# Recognition of a TNase-like domain by a helical minibinder

A tryptophan sits in a surface loop of the target, a TNase-like domain-containing protein from Gammaproteobacteria. Next to it, a proline leads into a short helix carrying arginine, phenylalanine and leucine.

Target sequence: MFKTHPLNTLFLSLIVSTKACFGEESLPVFARVVSVYDGDTFRVDIESWPRFLGKDLPIRVKGVDTPEMKGKCLLERKKAREAKEYTTYFLKSSKTVTLSNLERGKFFRVLADVEVAGRNLSRELIERELGVPY

Starting 66-residue minibinder: NEEKELKEYVDEIKRLVEKGEVTIEKQALLISMFRAMIKIVPDEKMRKELKEAYDFVREAYARRAQ

Here is the predicted structure of the unmutated complex.
């Protein structure tokens, strides 16, 4: 019950840096991963948001395109599974993930920059050749 | 429904802010949260309500931060 109260959840949002320009930038959104669909798509809960908006929210990782799980060739499908495995590993390395620069995407998805422990998921996928810049 | 859920959510936040039960740091976080929700909510009526809540909290924050 307390986890769904907006003010209690804000307590988990950490530190306000002094002298930051107020209102100029979006502070990151902290979310808990619910499930991973493939290398660039997963679902989260944002506890501080209204349930209809923040529960089981599909996230599309900005800046990268990973191979499709239902690709036509074996190499594409193998790379798709590898990308999904890496994304799962990356996201599970912390209790919460950081979302920023949110935008509405296709098919009711939300586009976001995704970070864990200061590392950007899109960049990590591209560097490992598990996705291409998009 | 979703409109009623949003209205209840926003009204509770406004009430707590008006009563001074929200720290200035949490008000700054609320402003950022509303901005993010505005960008992704699909319905214009809900977006307008979120914009009004955003403006409300931002004005309250400005009065405390001066």
């Amino acid at each position: 019950m307390f986890k769904t109260h907006p003010l209690n959840t804000l307590f988990l949002s950490l530190i306000v840096s002094t002298k930051a320009c107020f209102g100029e930038e979006s502070l990151p959104v902290f979310a808990r991963v619910v499930s991973v669909y493939d290398g660039d798509t997963f679902r989260v809960d944002i506890e501080s948001w209204p349930r209809f908006l923040g529960k089981d929210l599909p996230i599309r990782v900005k800046g990268v395109d990973t191979p499709e799980m239902k690709g036509k060739c074996l190499l594409e499908r193998k790379k798709a599974r590898e990308a999904k495995e890496y994304t799962t590993y990356f996201l599970k390395s912390s209790k919460t993930v950081t979302l920023s620069n949110l935008e509405r995407g296709k098919f009711f998805r939300v586009l976001a920059d995704v970070e864990v422990a200061g590392r950007n998921l899109s960049r990590e996928l591209i560097e490992r050749e598990l996705g291409v810049p998009y | 429904n979703e409109e009623k859920e949003l209205k209840e959510y926003v009204d509770e936040i406004k009430r707590l802010v008006e009563k001074g039960e929200v720290t200035i740091e949490k008000q700054a976080l609320l402003i950022s949260m509303f901005r993010a929700m505005i960008k992704i909510v699909p319905d214009e009526k809900m977006r307008k309500e979120l914009k009004e809540a955003y403006d409300f909290v931002r004005e309250a924050y400005a009065r405390r931060a001066q």

The binder's second helix rests against this tryptophan, Trp49, while its first and third helices meet target Phe52. Each candidate is made from the current lead, the best design up to that point. All structures and binding effects described here come from computation, not measurement.

## Candidate 1: p.Leu30Met/p.Ala36Asn

The binder with p.Leu30Met/p.Ala36Asn is a stronger predicted hit than the starting design and becomes the current lead. In helix 2, Ala36 touches only target Trp49. Asn36, in a shifted pose, also reaches target Val29 and Leu102 and hydrogen-bonds to the Leu27 backbone. Position 30 makes no lasting contact in either form, so the new amide is the likelier contributor, though it is not tested alone.

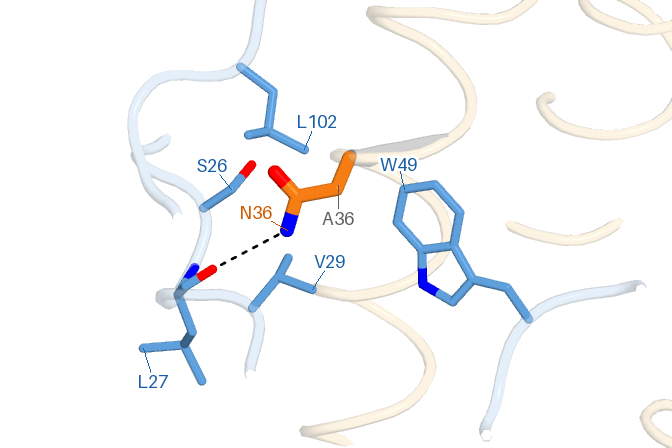
Substitution p.Ala36Asn near target Leu27, Val29, Trp49 and Leu102, with the old binder overlaid on the new pose (old side chain gray, new orange, target blue). Only one of the repeated predictions is pictured each time, with dashes for its possible hydrogen bonds; the discussion ignores those that don't recur across predictions.

## Candidate 2: p.Tyr9Val/p.Met37Tyr

The p.Tyr9Val/p.Met37Tyr variant's predicted affinity sinks far below the current lead's, and no reliable complex emerges. In the lead, binder Tyr9 and Met37 both cover target Trp49 and Pro50, and Tyr9 bonds to the target's Ser48 backbone. Valine cannot supply that bond, and a ring at 37 may crowd the site.

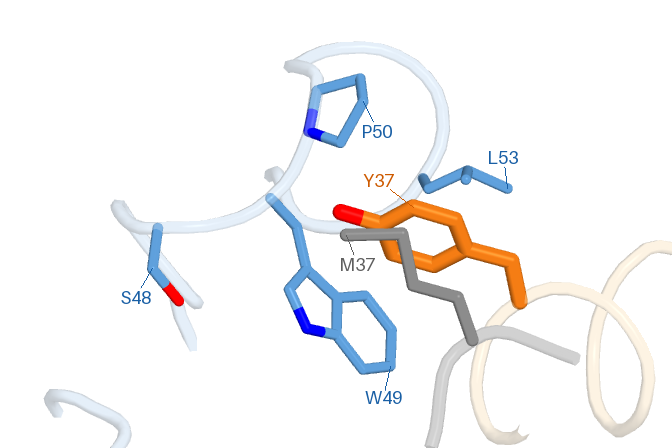
Substitution p.Met37Tyr beside target Trp49, Pro50 and Leu53.

## Candidate 3: p.Arg35Lys

Relative to the current lead, p.Arg35Lys makes the modelled interaction neither stronger nor weaker, and it is not kept. On helix 2, arginine bonds to the backbone of target Glu25, whereas lysine bonds to those of Gly23 and Glu24. One flexible cation apparently serves this loop as well as the other.

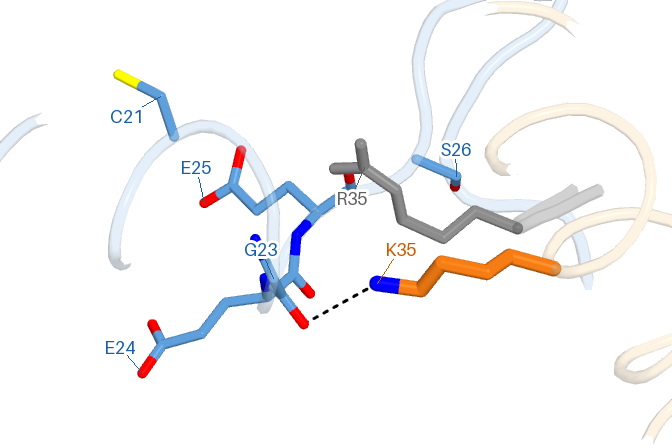
Substitution p.Arg35Lys beside target Gly23, Glu24, Glu25 and Ser26.

## Candidate 4: p.Met33Arg

The binder with p.Met33Arg is predicted to be a stronger hit than the current lead and replaces it. Both side chains lie against target Ser48 and Trp49, and further along helix 2 the Ile40 backbone gains a hydrogen bond to target Arg104. Arginine may preserve the packing while offering water a more polar tip, but its own contacts do not explain the gain.

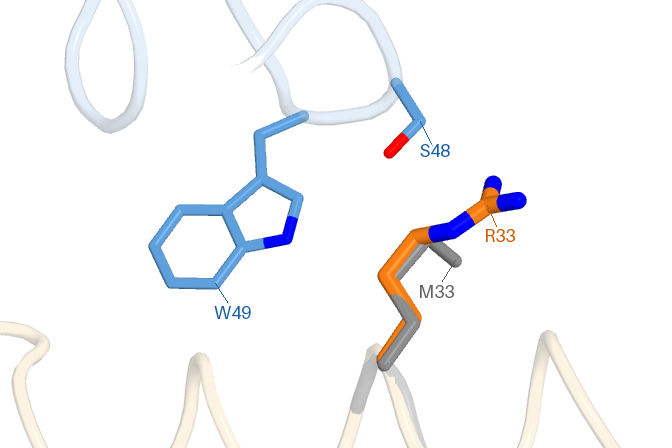
Substitution p.Met33Arg against target Ser48 and Trp49, with the old binder overlaid on the new pose.

## Candidate 5: p.Glu5Phe/p.Ser32Met/p.Lys39Thr

Computed affinity for p.Glu5Phe/p.Ser32Met/p.Lys39Thr falls far below the current lead's, with no dependable placement of the binder. All three original residues hydrogen-bond to the target: Glu5 to the Arg51 and Phe52 backbone, Ser32 to the Leu27 backbone, and Lys39 to Ser26. Two nonpolar replacements and a shorter one plausibly forfeit these bonds.

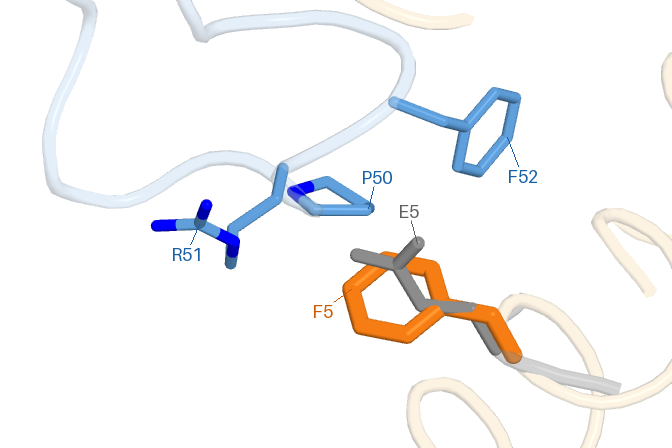
Substitution p.Glu5Phe near target Pro50, Arg51 and Phe52, with the variant overlaid on the earlier pose.

## Candidate 6: p.Ser32Asn/p.Arg35Lys/p.Ile40Val

Relative to the current lead, p.Ser32Asn/p.Arg35Lys/p.Ile40Val strengthens the predicted interaction, and all three helix 2 substitutions are carried forward. Asn32 keeps serine's bond to target Leu27. Lys35 bonds to the target backbone at Ala20, Gly23 and Glu25, where arginine uses Gly23 and Glu24. Val40 stays against target Trp49, Leu102 and Val110, giving up Glu103 and the Arg104 bond but gaining Leu53. The smaller residue may fit this nonpolar patch better, although its share of the gain is unknown.

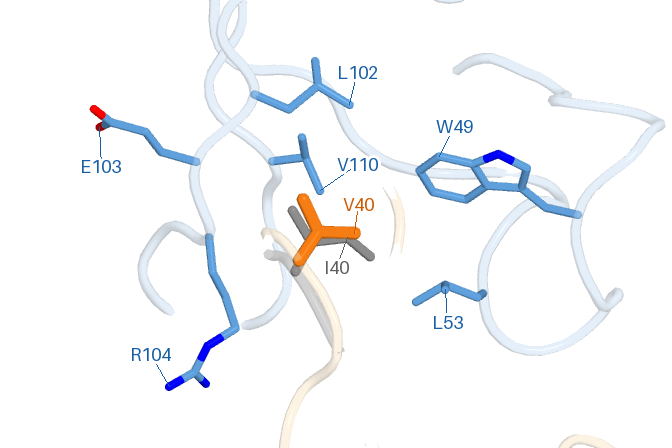
Substitution p.Ile40Val among target Trp49, Leu53, Leu102 and Val110.

## Candidate 7: p.Glu2Lys/p.Met37Ile/p.Pro42Tyr

The binder with p.Glu2Lys/p.Met37Ile/p.Pro42Tyr is a weaker predicted hit than the current lead. Tyr42, in the loop after helix 2, reaches target Arg104, Gly105 and Phe108, where proline only grazes the surface. However, Lys2 nearly leaves target Phe52, Ile37 loses target Pro50, and binder Glu5 loses its backbone bonds. These losses appear to outweigh the new contacts.

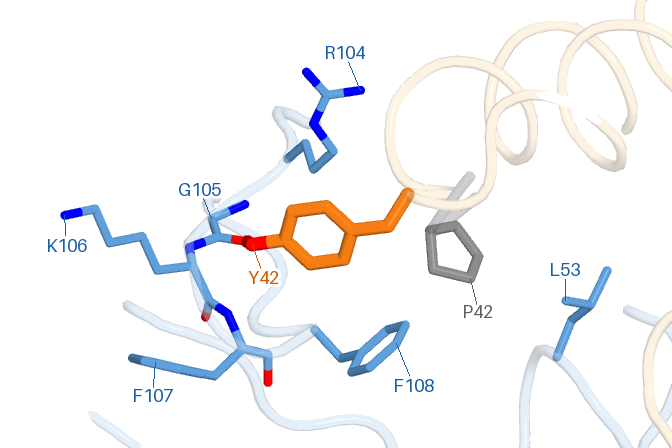
Substitution p.Pro42Tyr near target Arg104, Gly105 and Phe108.

## Candidate 8: p.Asn32Trp/p.Asn36Leu/p.Val41Gln

The p.Asn32Trp/p.Asn36Leu/p.Val41Gln variant's expected affinity drops far below the current lead's, and its binding geometry is unresolved. In the lead, both asparagines bond to the backbone of target Leu27, and Val41 touches target Leu53. The substitutions put hydrophobic bulk against polar backbone and an amide against leucine, and either mismatch could be responsible.

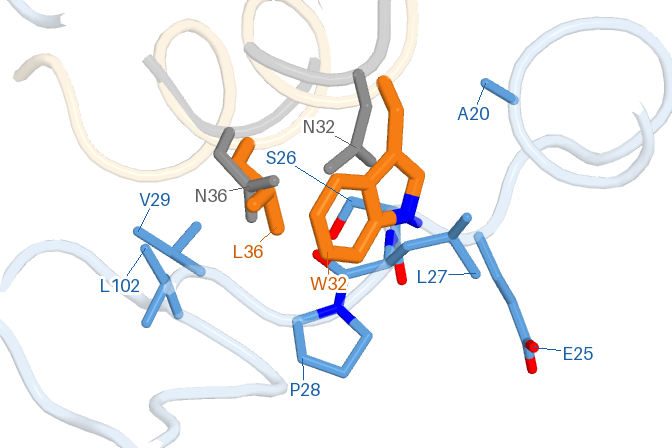
Substitutions p.Asn32Trp/p.Asn36Leu near target Ser26, Leu27 and Val29, with the variant overlaid on the earlier pose.

## Candidate 9: p.Leu6Val

Relative to the current lead, p.Leu6Val makes the computed interaction far weaker. Valine, like leucine, touches target Phe52, but binder Glu2 loses that ring and Glu5 loses target Arg51. The shorter, β-branched residue, which also suits helices less well, probably changes how helix 1 is seated.

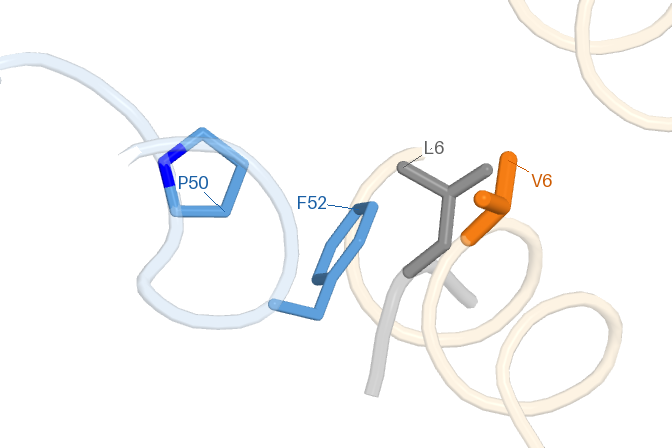
Substitution p.Leu6Val beside target Pro50 and Phe52.

## Candidate 10: p.Glu5Met/p.Met37Ile

The binder with p.Glu5Met/p.Met37Ile is modelled as a far weaker hit than the current lead. Ile37 retains methionine's partners here, whereas Met5 touches target Phe52 without glutamate's backbone bonds. Binder Tyr9 also lets go of target Ser48 and Trp49, which suggests that most of the damage lies in helix 1.

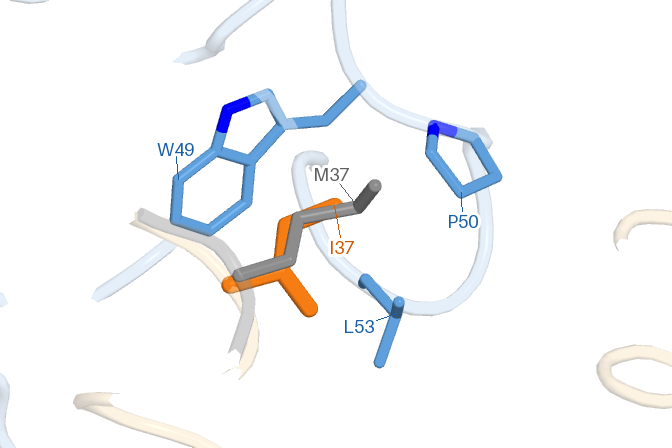
Substitution p.Met37Ile beside target Trp49, Pro50 and Leu53.

## Candidate 11: p.Glu5Met

The p.Glu5Met variant's predicted affinity lies far below the current lead's, so this substitution alone suffices for a large loss. Glutamate accepts hydrogen bonds from target Arg51 and Phe52 at the start of a helix, where exposed backbone NH groups suit a carboxylate. Methionine keeps only the packing against Phe52, and binder Tyr9 again loses target Ser48 and Trp49. The carboxylate seems to hold helix 1 in register.

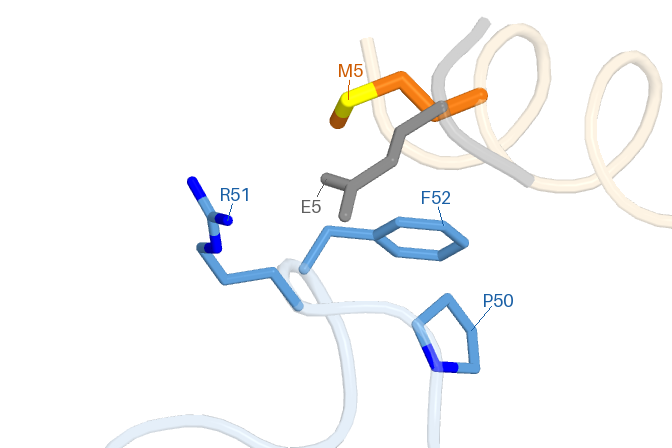
Substitution p.Glu5Met beside target Pro50, Arg51 and Phe52.

## Candidate 12: p.Ala28His/p.Lys39Tyr/p.Met46Val

Relative to the current lead, p.Ala28His/p.Lys39Tyr/p.Met46Val weakens the modelled interaction. Tyr39 gives up lysine's bond to target Ser26, and both it and His28 merely brush the target. Val46, in helix 3, still meets target Phe52. Binder Lys35, Asn36 and Val40 also lose some contacts, suggesting that helix 2 is disturbed.

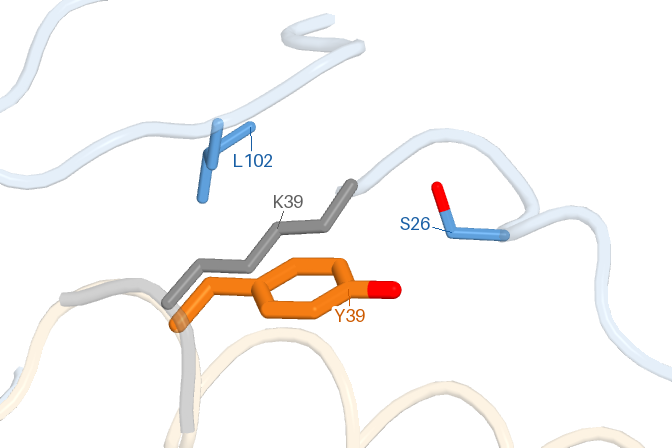
Substitution p.Lys39Tyr near target Ser26 and Leu102.

## Candidate 13: p.Glu2Lys

The binder with p.Glu2Lys is a weaker predicted hit than the current lead. Glutamate rests on target Phe52 but lysine scarcely meets it, and binder Glu5, a turn away, loses its backbone bonds. A positive charge may be unwelcome near the start of the target helix that carries Arg51.

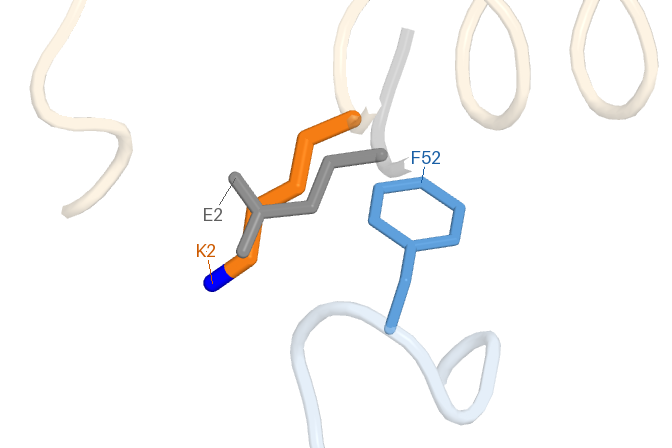
Substitution p.Glu2Lys beside target Phe52.

## Candidate 14: p.Met37Ile/p.Pro42Tyr

The p.Met37Ile/p.Pro42Tyr variant's computed affinity sinks below the current lead's. Ile37 keeps methionine's partners, while Tyr42 leans on target Arg104, which gains bonds to the binder backbone. Yet binder Glu5 loses its bonds even with Glu2 intact. Engaging Arg104 in this way may come at the expense of helix 1.

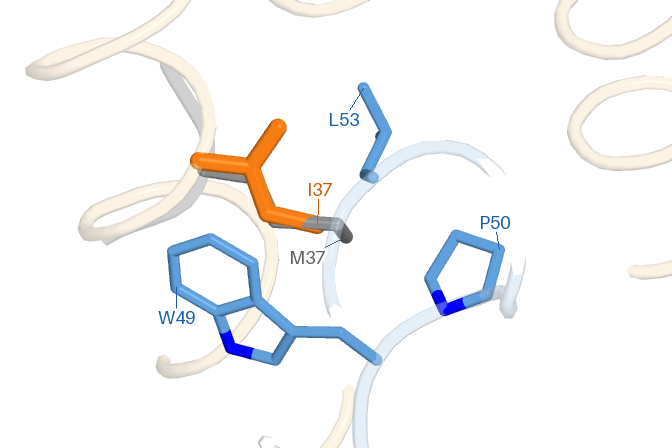
Substitution p.Met37Ile with target Trp49, Pro50 and Leu53.

## Candidate 15: p.Met37Ile

Relative to the current lead, p.Met37Ile alone makes the predicted interaction weaker. Isoleucine holds target Trp49 and Leu53 but not Pro50, and binder Asn36 slips off Trp49. Because the Pro50 contact survives in some other Ile37 candidates, a generally poorer fit of the branched side chain is a safer inference than any one lost contact.

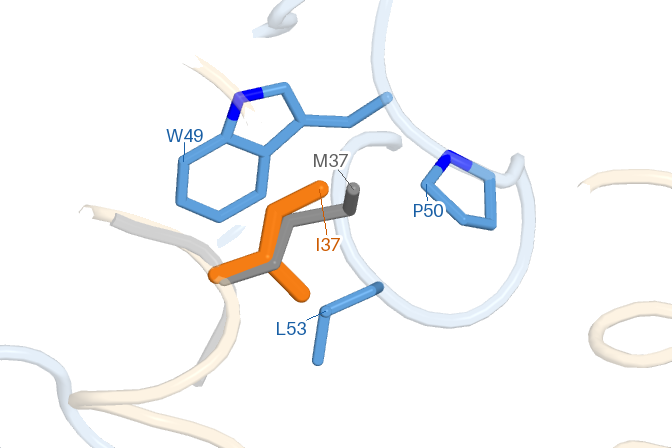
Substitution p.Met37Ile facing target Trp49, Pro50 and Leu53.

## Candidate 16: p.Glu5Met/p.Arg33Met/p.Met37Leu

The binder with p.Glu5Met/p.Arg33Met/p.Met37Leu is expected to be a weaker hit than the current lead. Met5 lacks the backbone bonds, Met33 loses target Ser48, and Leu37 loses target Pro50. The contacts do not explain why the decline is milder than with p.Glu5Met alone.

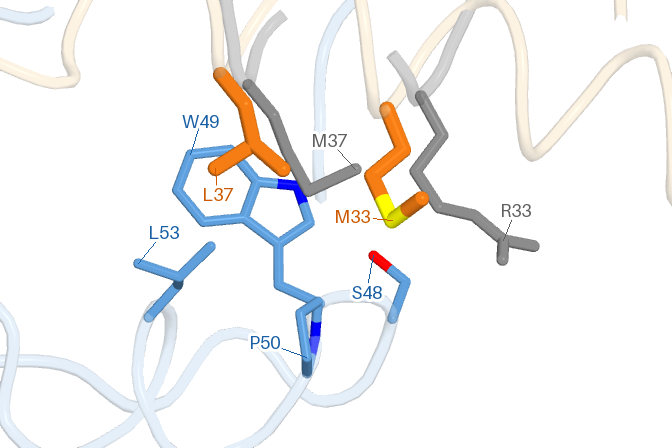
Substitutions p.Arg33Met/p.Met37Leu beside target Ser48, Trp49, Pro50 and Leu53.

## Candidate 17: p.Gln27Met/p.Arg47Ile

The p.Gln27Met/p.Arg47Ile variant's predicted affinity stays about level with the current lead's, and neither substitution is kept. Binder position 27 has no persistent target contact before or after. Ile47 removes a positive charge of helix 3 from beside target Arg104, so that apparent repulsion may cost little.

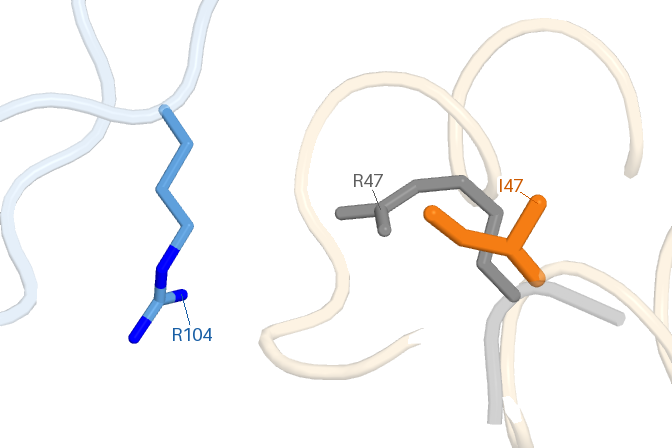
Substitution p.Arg47Ile near target Arg104.

## Candidate 18: p.Glu2Lys/p.Met37Leu/p.Pro42Tyr

Relative to the current lead, p.Glu2Lys/p.Met37Leu/p.Pro42Tyr weakens the computed interaction. Lys2 stays on target Phe52, and Tyr42 adds packing and bonds to the backbone of target Gly105 and Phe108. Leu37, however, misses target Pro50, and binder Glu5 again loses its bonds. A wider interface does not seem to compensate.

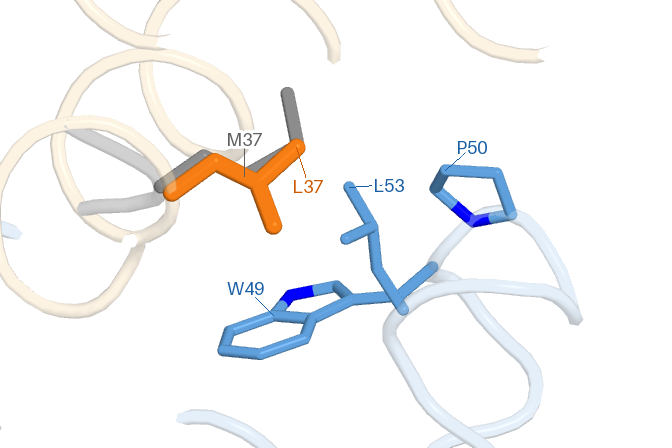
Substitution p.Met37Leu beside target Trp49, Pro50 and Leu53.

## Candidate 19: p.Glu5Leu/p.Asn32Ser/p.Lys39Arg

The binder with p.Glu5Leu/p.Asn32Ser/p.Lys39Arg is a far weaker predicted hit than the current lead. Ser32 preserves the bond to target Leu27, while Arg39 exchanges the bond to target Ser26 for a backbone-to-backbone bond with Arg104. Leu5 cannot make glutamate's bonds, the pose moves, and binder Tyr9 and Arg33 leave target Trp49. This resembles the other nonpolar replacements of Glu5, though all three substitutions may contribute.

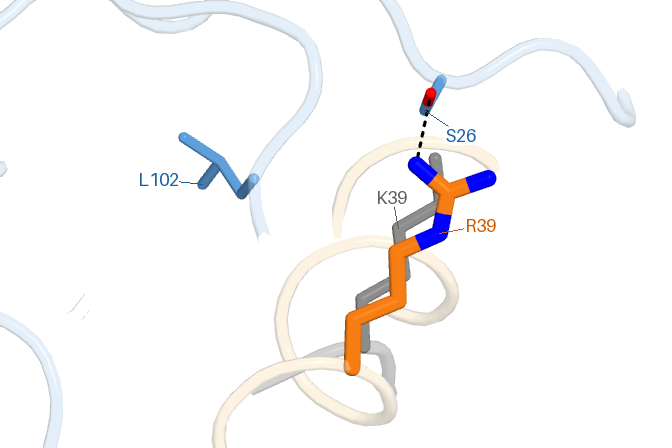
Substitution p.Lys39Arg near target Ser26 and Leu102.

## What the target wants from a binder

The best design overall is candidate 6, which is predicted to bind far better than the starting design. It carries p.Leu30Met/p.Ser32Asn/p.Met33Arg/p.Arg35Lys/p.Ala36Asn/p.Ile40Val.

Final sequence: NEEKELKEYVDEIKRLVEKGEVTIEKQALMINRFKNMIKVVPDEKMRKELKEAYDFVREAYARRAQ

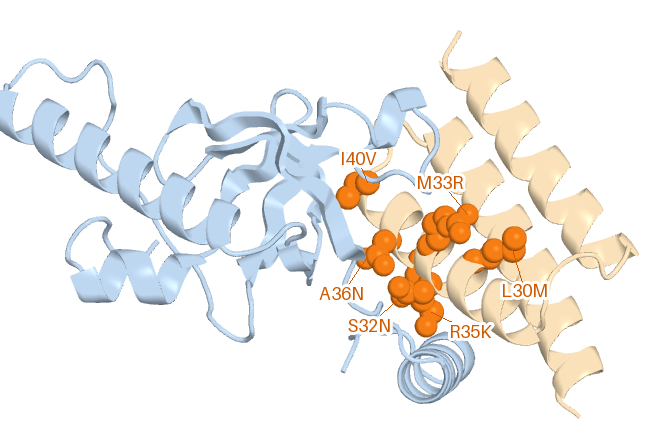
The whole final complex, with the target pale blue, the binder pale orange and the side chains that differ from the start as orange spheres.

The predictions favor a nonpolar center bordered by hydrogen bonds to the target's backbone. Around target Trp49 and Leu53, they favor unbranched methionine at binder position 37 and a compact aliphatic residue at 40, with arginine at 33 lying alongside the tryptophan. Toward the target stretch from Ala20 to Leu27, they favor hydrogen-bonding side chains: asparagine at binder positions 32 and 36 and lysine at 35 and 39, although the support comes from combined substitutions.

On helix 1, the preferred arrangement has Glu5 capping the target helix at Arg51 and Phe52, Glu2 and Leu6 against the Phe52 ring, and Tyr9 bonding to the target's Ser48 backbone.

The predictions disfavor nonpolar residues at binder position 5, valine at 6, lysine at 2, isoleucine at 37, and combinations that replace the polar contacts of helix 2 with hydrophobic bulk. Added contacts near target Arg104 bring no net predicted benefit in any candidate that loses the hydrogen bonds of Glu5.